# Nanobody substitutions against Myxococcus xanthus RecX

Target, the regulatory protein RecX: MDEARGGPDKKKERGPKRPRKVSPTYLENAALHYLKRYAATKSQLQRVLLRRVDRSIKFHGGERGEALAWVEALVAKLVRNGLLNDEAYAQMKAHSLRASGRSTRVIAQKLRLKGVPAEVVAKKVADATHEVSEEDAARIWARKKRLGPFRTQPGTREENRKRDLAALARAGFSFGIAKKVIDSNPA

Starting nanobody (VHH): EVQLVESGGGVVQPGRSLRLSCAASGFTFRFNDLHWVRQAPGKGLEWIGNIVLRTFRNYNPSLKSLVTISRDDSTNTLYLQMNSLRAEDTAIYYCAKEGFGATSDNRLEALEYWGKGTLVTVSS

The predicted pose of the binder on its target:
Amino acid sequence: MDEARGGPDKKKERGPKRPRKVSPTYLENAALHYLKRYAATKSQLQRVLLRRVDRSIKFHGGERGEALAWVEALVAKLVRNGLLNDEAYAQMKAHSLRASGRSTRVIAQKLRLKGVPAEVVAKKVADATHEVSEEDAARIWARKKRLGPFRTQPGTREENRKRDLAALARAGFSFGIAKKVIDSNPA
Amino acid sequence: EVQLVESGGGVVQPGRSLRLSCAASGFTFRFNDLHWVRQAPGKGLEWIGNIVLRTFRNYNPSLKSLVTISRDDSTNTLYLQMNSLRAEDTAIYYCAKEGFGATSDNRLEALEYWGKGTLVTVSS
């Protein structure tokens, strides 16, 4: 029987929804729902599923080892059926980041944080650098952030040179690249 | 006990179509992942395709335009429709089920239960 669905005070005082007890079918549905909305690495999806396992066990009890085995089998099934592919994820993400002017350092960092294996990170960073050189990426970024030659107000470029170099350094570009871009003529 | 029984094989002329059936028993059919695999004479196993995760279909890219996999949950039957058959499609065709809890990333290694197969001969 439902608890009384009275006025706003009862609704405001309700805690988080009661987690469902995990099962192989529940975890399968959760994974498919997540993947419909988000691209994910193997590691990301494992993390999502394990959080649901841990919430379920905290509330309902149960054997964590068994649930971990279900997650492992499910993730393997998703990989062998092409629903998870870390190389494809890294390719898409690196391409998008590089097109937006991200440095190789930042691209590598973001891929590692998403759980992409180190050898795949190195390969996709190299591919991205081949597509767009580090200097060209820095120029894209500087144009987007209106740094150096891309500043819109005449006469502010020289007084902001140090600040603009620092901005490219914070974006992960080497000093040599930053200097080359900030000191260049507008394209 | 898990049983998979293939049928519908036989001799067929090139260019024709053929539909194979796999009658399944001993498990909850709609909750299990099912595959078609073939083995041509003197060749290794070739994965054709599957239905997994209840409704998700995958196909071997080299066969994708030639085959369709479907199932009927009311009769516990898996189907393989093959079109425009060629001599190289001559093979024993197997229905297979994934083992519970399989952790391999490889499709063929995940298959634990196999039928005896049905022979398809494409000959003029």
């Amino acid at each position: 029987m439902d608890e009384a669905r009275g006025g706003p005070d009862k609704k405001k005082e309700r805690g988080p929804k009661r987690p469902r007890k995990v099962s192989p079918t529940y975890l399968e549905n959760a994974a498919l729902h997540y993947l419909k909305r988000y691209a994910a690495t193997k590691s990301q999806l494992q993390r999502v599923l394990l959080r649901r396992v841990d919430r379920s066990i905290k509330f309902h009890g149960g054997e964590r080892g068994e649930a971990l085995a279900w997650v492992e089998a499910l993730v393997a099934k998703l990989v062998r059926n092409g629903l998870l592919n870390d190389e494809a994820y890294a390719q898409m993400k690196a391409h998008s980041l590089r097109a937006s002017g991200r440095s190789t350092r930042v691209i590598a960092q973001k891929l590692r944080l998403k759980g992409v294996p180190a050898e795949v990170v190195a390969k996709k960073v190299a591919d991205a650098t081949h597509e767009v050189s580090e200097e060209d990426a820095a120029r894209i970024w500087a144009r987007k952030k209106r740094l150096g030659p891309f500043r819109t107000q005449p006469g502010t470029r020289e007084e902001n040179r140090k600040r603009d170099l620092a901005a490219l350094a914070r974006a992960g570009f080497s000093f040599g690249i930053a200097k080359k871009v900030i000191d260049s003529n507008p394209a | 006990e898990v049983q998979l029984v293939e049928s519908g094989g036989g001799v067929v002329q090139p260019g024709r179509s053929l539909r194979l059936s796999c009658a399944a028993s001993g498990f909850t059919f709609r909750f299990n992942d099912l595959h078609w695999v073939r083995q041509a004479p003197g060749k290794g196993l070739e994965w054709i395709g599957n239905i997994v995760l209840r409704t998700f279909r995958n196909y071997n890219p080299s066969l994708k335009s030639l085959v369709t996999i479907s199932r009927d949950d009311s009769t516990n039957t898996l189907y393989l429709q093959m079109n425009s058959l060629r001599a190289e499609d001559t093979a024993i065709y197997y229905c297979a089920k994934e083992g519970f809890g399989a952790t391999s990333d490889n499709r063929l290694e995940a298959l634990e239960y196999w039928g005896k197969g049905t022979l398809v001969t494409v000959s003029s």

The site is mostly helical and spans two stretches of RecX, around P24 to L32 and from the helix bearing E72 through to loop residue L83. At the start, the nanobody's CDR1 forms a salt bridge with target K77, CDR2 meets the region around target E28, L32 and N81, and CDR3 gathers around target R80. Numbering runs sequentially along each chain and follows no antibody scheme. All structures and outcomes here are computed, so experiments might show something different.

(1) With R54->N and N58->S, both in CDR2, predicted affinity falls sharply, and the starting design stays. Binder R54 originally forms a salt bridge with target E28 and a hydrogen bond with N29, while binder N58 hydrogen-bonds to target N81. The mutant cannot be placed reliably on RecX. Shorter side chains may miss these polar partners, but neither substitution is tested alone.

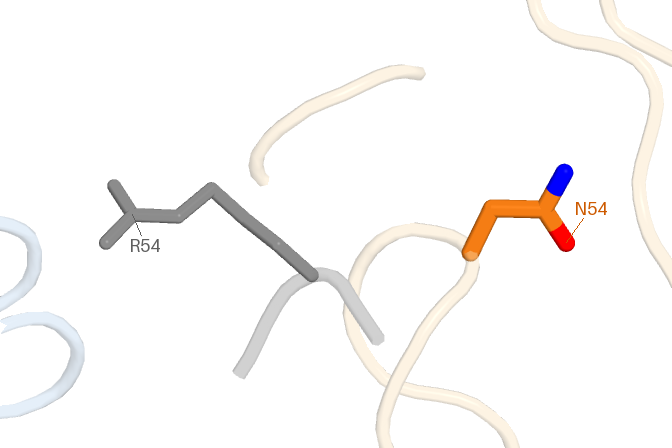
R54->N, with the old binder laid onto the new pose, the old side chain gray and the new one orange; target residues, blue in other close-ups, are too distant to be drawn. The close-ups each come from a single predicted structure, whose polar contacts are dashed; a bond that most other predictions lack is treated as absent in the text.

(2) A102->S in CDR3 leaves predicted affinity about level and is not kept. Alanine and serine both only graze target A73, A76 and R80, so the added hydroxyl seems to find no useful partner.

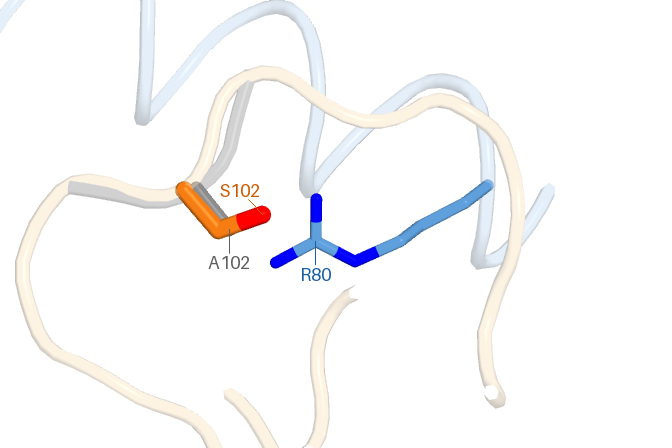
A102->S beside target R80.

(3) G101->L in CDR3 raises predicted affinity, making this mutant the best design so far. Glycine makes only glancing contact with target A73, whereas leucine rests against target A69 and W70. The gain probably comes from covering a hydrophobic patch that a residue without a side chain cannot reach.

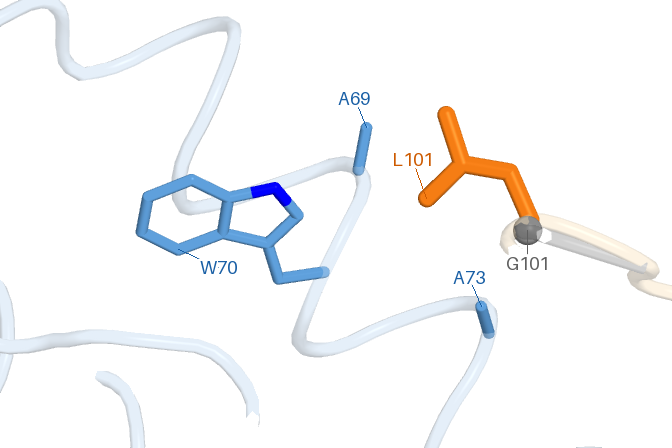
G101->L with target A69, W70 and A73.

(4) After T55->I in CDR2, predicted affinity is essentially unchanged, and threonine stays. Neither residue keeps up a contact with RecX, which suggests that extra hydrophobic surface does little unless it faces the target.

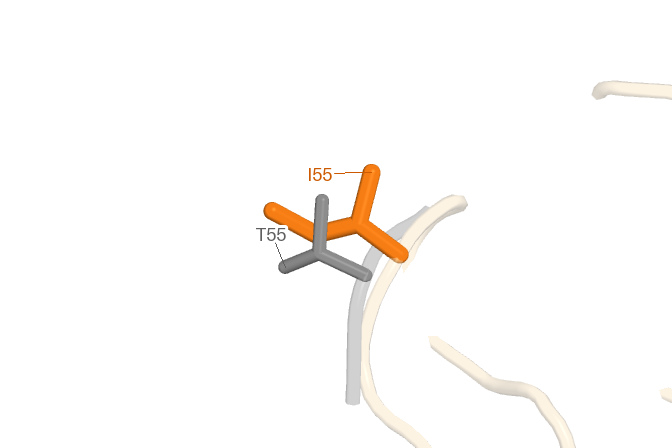
T55->I, with no target residue near enough to be drawn.

(5) Combining A102->S with R107->Y in CDR3 lowers predicted affinity, so the pair is dropped. Binder S102 remains at the margin of the interface. Tyrosine, like the arginine before it, lies against target R80 and hydrogen-bonds to its backbone. The cost may arise nearby: binder D105 leaves target V79, and binder L53 trades target L32 for L78 and L83.

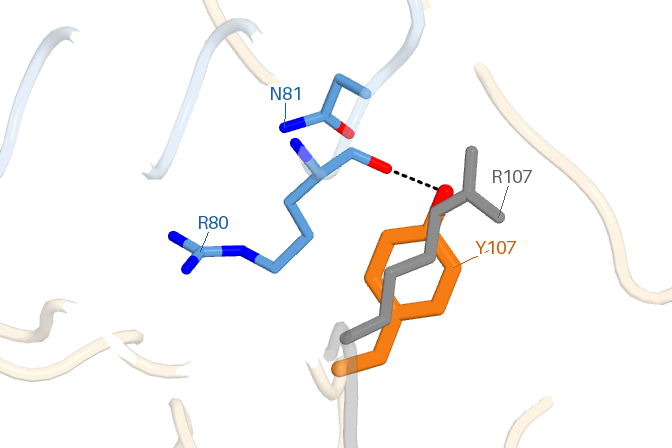
R107->Y with target R80 and N81.

(6) The A102->Y mutant shows a large fall in predicted affinity and is set aside. Tyrosine merely brushes target A73, A76 and R80, as alanine does. Elsewhere, binder F100 loses target W70, and binder R54 moves its hydrogen bond from target N29 to T25. A bulky ring may disturb CDR3, but the contacts do not explain so large a fall.

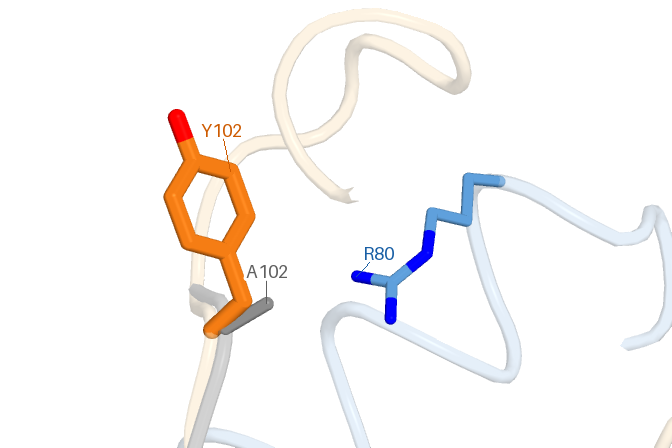
A102->Y beside target R80.

(7) With R107->Y alone, predicted affinity falls, and arginine stays. The contacts with target R80 survive, but binder D105 again loses target V79. This substitution could therefore account for the fall in mutant 5, perhaps because the ring shifts its neighbours in the loop.

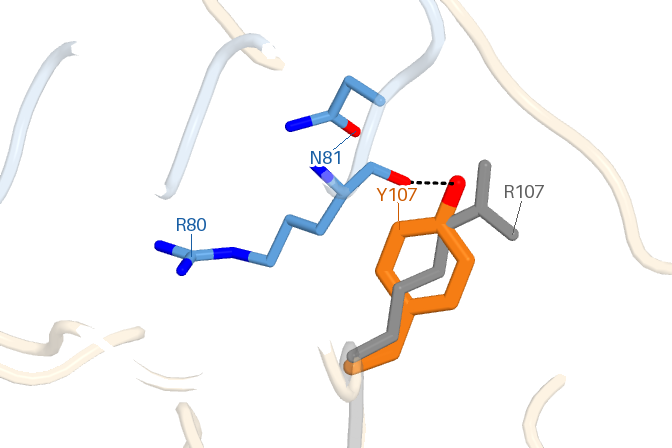
R107->Y next to target R80 and N81.

(8) D105->L in CDR3 gives a slight rise in predicted affinity and joins L101 in the best design so far. Aspartate sits against target V79, and leucine keeps that contact while extending to target A76. Both are nonpolar, so they probably suit a hydrocarbon side chain better than a carboxylate, which is costly to remove from water.

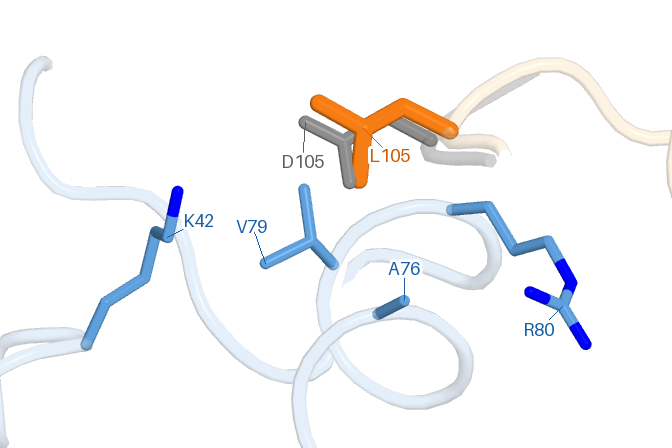
D105->L among target K42, A76, V79 and R80.

(9) F56->M and N58->H in CDR2 make little difference to predicted affinity, and neither is kept. Phenylalanine touches target L32 and L83, while methionine retains only L83. Histidine leans on target N81 and hydrogen-bonds to its backbone, replacing asparagine's bond to that residue. Binder V52 and L53 lose contact with target N81 and L32, respectively, so gains and losses may cancel.

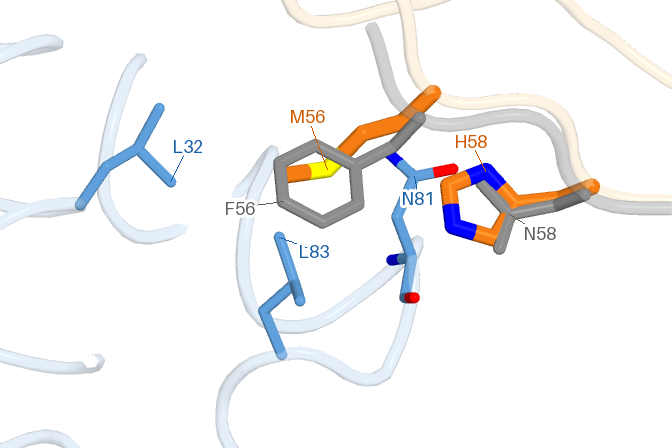
F56->M and N58->H with target L32, N81 and L83.

(10) When N58->T in CDR2 accompanies A110->V in CDR3, predicted affinity rises slightly, and both carry forward. Threonine gives up the hydrogen bond to target N81 and only skims that residue. Valine contacts target R80 as alanine does, possibly covering more of the arginine's aliphatic stem. Binder T103 also gains target A73, while binder F100 loses target W70. The rise cannot be assigned to either substitution.

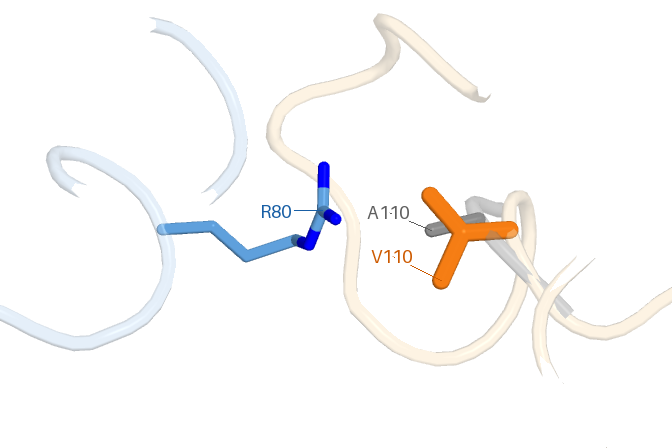
A110->V beside target R80.

(11) Pairing F56->L with R107->Y holds predicted affinity about steady, leaving mutant 10 the best design so far. Leucine takes over phenylalanine's contact with target L83, and tyrosine preserves the contacts with target R80. Binder T58 gains a hydrogen bond to target N81 as binder L53 loses target L32. Tyrosine may be easier to accommodate now that position 105 is leucine, or L56 may offset its cost.

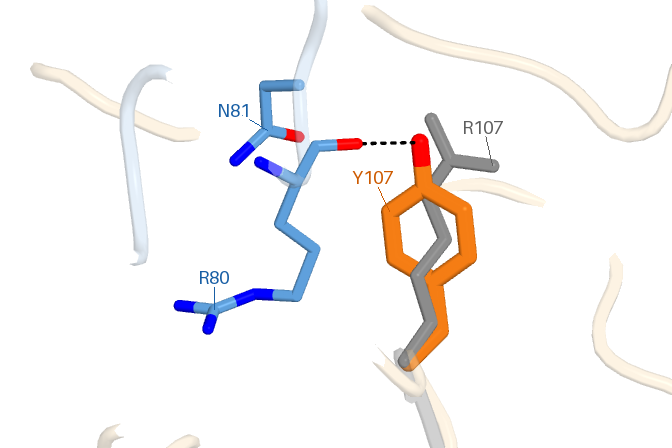
R107->Y alongside target R80 and N81.

(12) L101->W brings a slight fall in predicted affinity, so leucine stays. In the best design so far, leucine contacts target A69, W70 and A73, whereas tryptophan keeps A69 and W70 but loses A73. The broad, rigid ring apparently fits this helical surface less closely than a branched aliphatic chain.

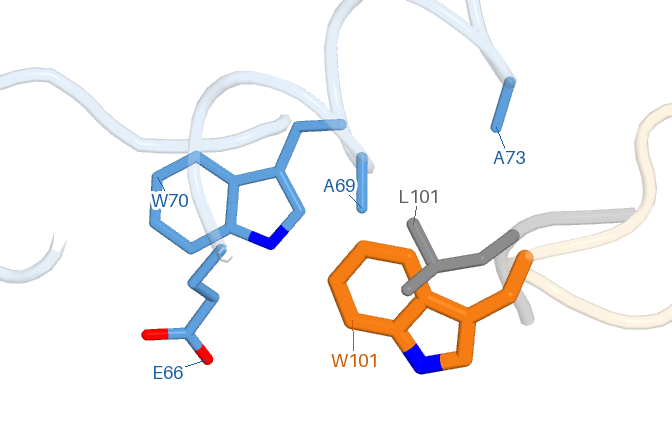
L101->W with target E66, A69, W70 and A73.

(13) With D33->E in CDR1 and T103->F in CDR3, predicted affinity falls steeply, and the mutant is discarded. Beforehand, binder D33 forms the salt bridge with target K77, and binder T103 sits against target E72 and A73. Afterwards there is no dependable model of the complex. A longer acid could misalign the bridge, or phenylalanine could crowd the helix, but these possibilities cannot be separated.

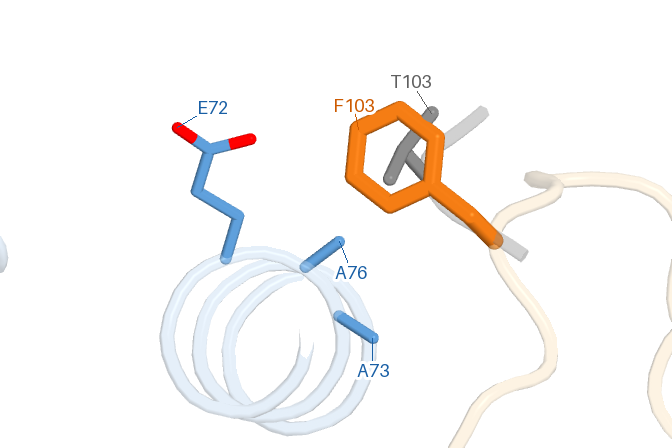
T103->F with target E72, A73 and A76.

(14) F100->P, R107->Y and V110->A together leave predicted affinity about where it was and are not adopted. Phenylalanine contacts target P24, while proline only grazes target A73. Binder positions 107 and 110 still engage target R80. Binder R54 loses its salt bridge to target E28 and binder L101 loses target W70 and A73, although binder L53 gains target L78 and L83. The contacts do not make clear why these losses cost so little.

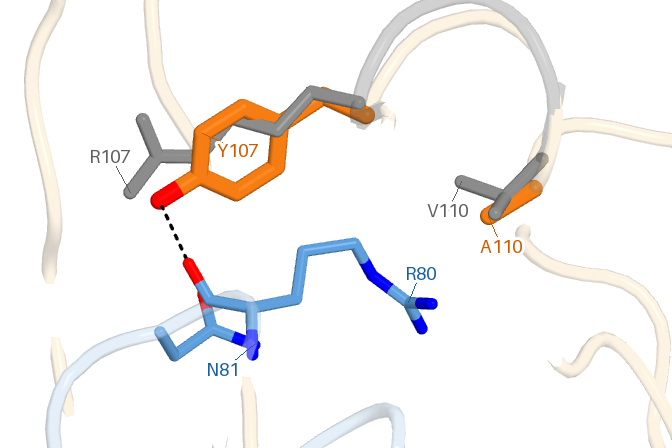
R107->Y and V110->A with target R80 and N81.

(15) For L34->M in CDR1, V52->I in CDR2 and R107->Y in CDR3, predicted affinity rises slightly, and all three are kept. Neither residue at binder position 34 has a lasting target contact. Isoleucine retains valine's contact with target N81 and also reaches K77, while tyrosine engages target R80 as arginine does. Binder T58 gains a hydrogen bond to target N81, and binder L105 exchanges target A76 for R80. Isoleucine's extra reach is a plausible contributor, but no mutant isolates it.

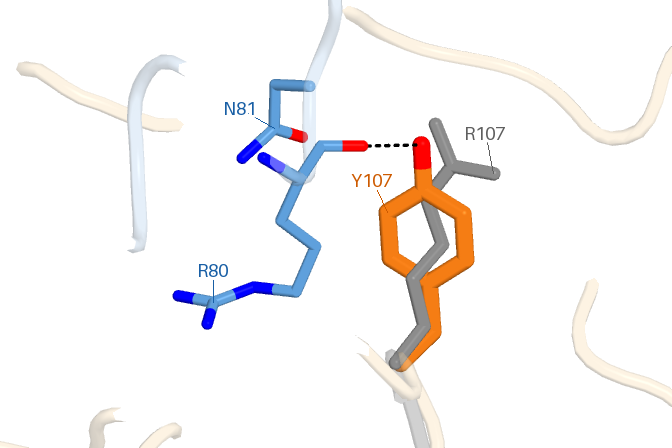
R107->Y near target R80 and N81.

The best design overall is mutant 15: EVQLVESGGGVVQPGRSLRLSCAASGFTFRFNDMHWVRQAPGKGLEWIGNIILRTFRTYNPSLKSLVTISRDDSTNTLYLQMNSLRAEDTAIYYCAKEGFLATSLNYLEVLEYWGKGTLVTVSS

It carries L34->M, V52->I, N58->T, G101->L, D105->L, R107->Y and A110->V. Its predicted affinity is far above that of the starting nanobody, and its interface is modelled with moderate confidence.

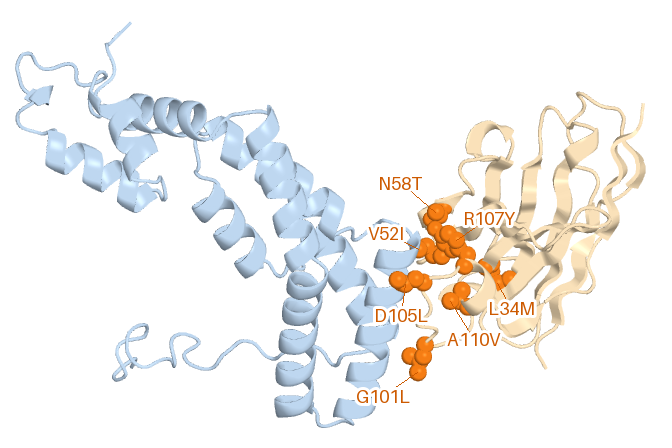
The whole final complex, with RecX pale blue, the nanobody pale orange and the side chains that differ from the start as orange spheres.

Against this site, the predictions favor a polar core surrounded by medium-sized hydrophobic side chains. In the core, the binder's acids D33 and E98 pair with target K77 and R80, binder N50 and T58 hydrogen-bond to target N81, and binder S104 and Y107 hydrogen-bond to target R80. Positions 50, 98 and 104 are never varied, so their importance is inferred from contacts alone. Binder R54 pairs with target E28 at the start but is not among the final contacts.

The clearest predicted preference is for leucine at binder position 101, against target A69, W70 and A73, followed by a slight one for leucine at 105, against target V79. Binder I52 and V110 fit the same aliphatic pattern, though they arrive only in combinations. Binder L53 and F56 cover target L32, and other nonpolar residues at 56 appear tolerated. At 107, arginine is favored over tyrosine while D105 is present, and tyrosine does no net harm only in combinations that include L105.

The predictions argue against tyrosine at 102, where alanine or serine suffices, and mildly against tryptophan at 101. They also strongly disfavor R54->N with N58->S, and D33->E with T103->F. Added hydrophobic bulk is most likely to help where it is modest and faces a nonpolar patch of RecX.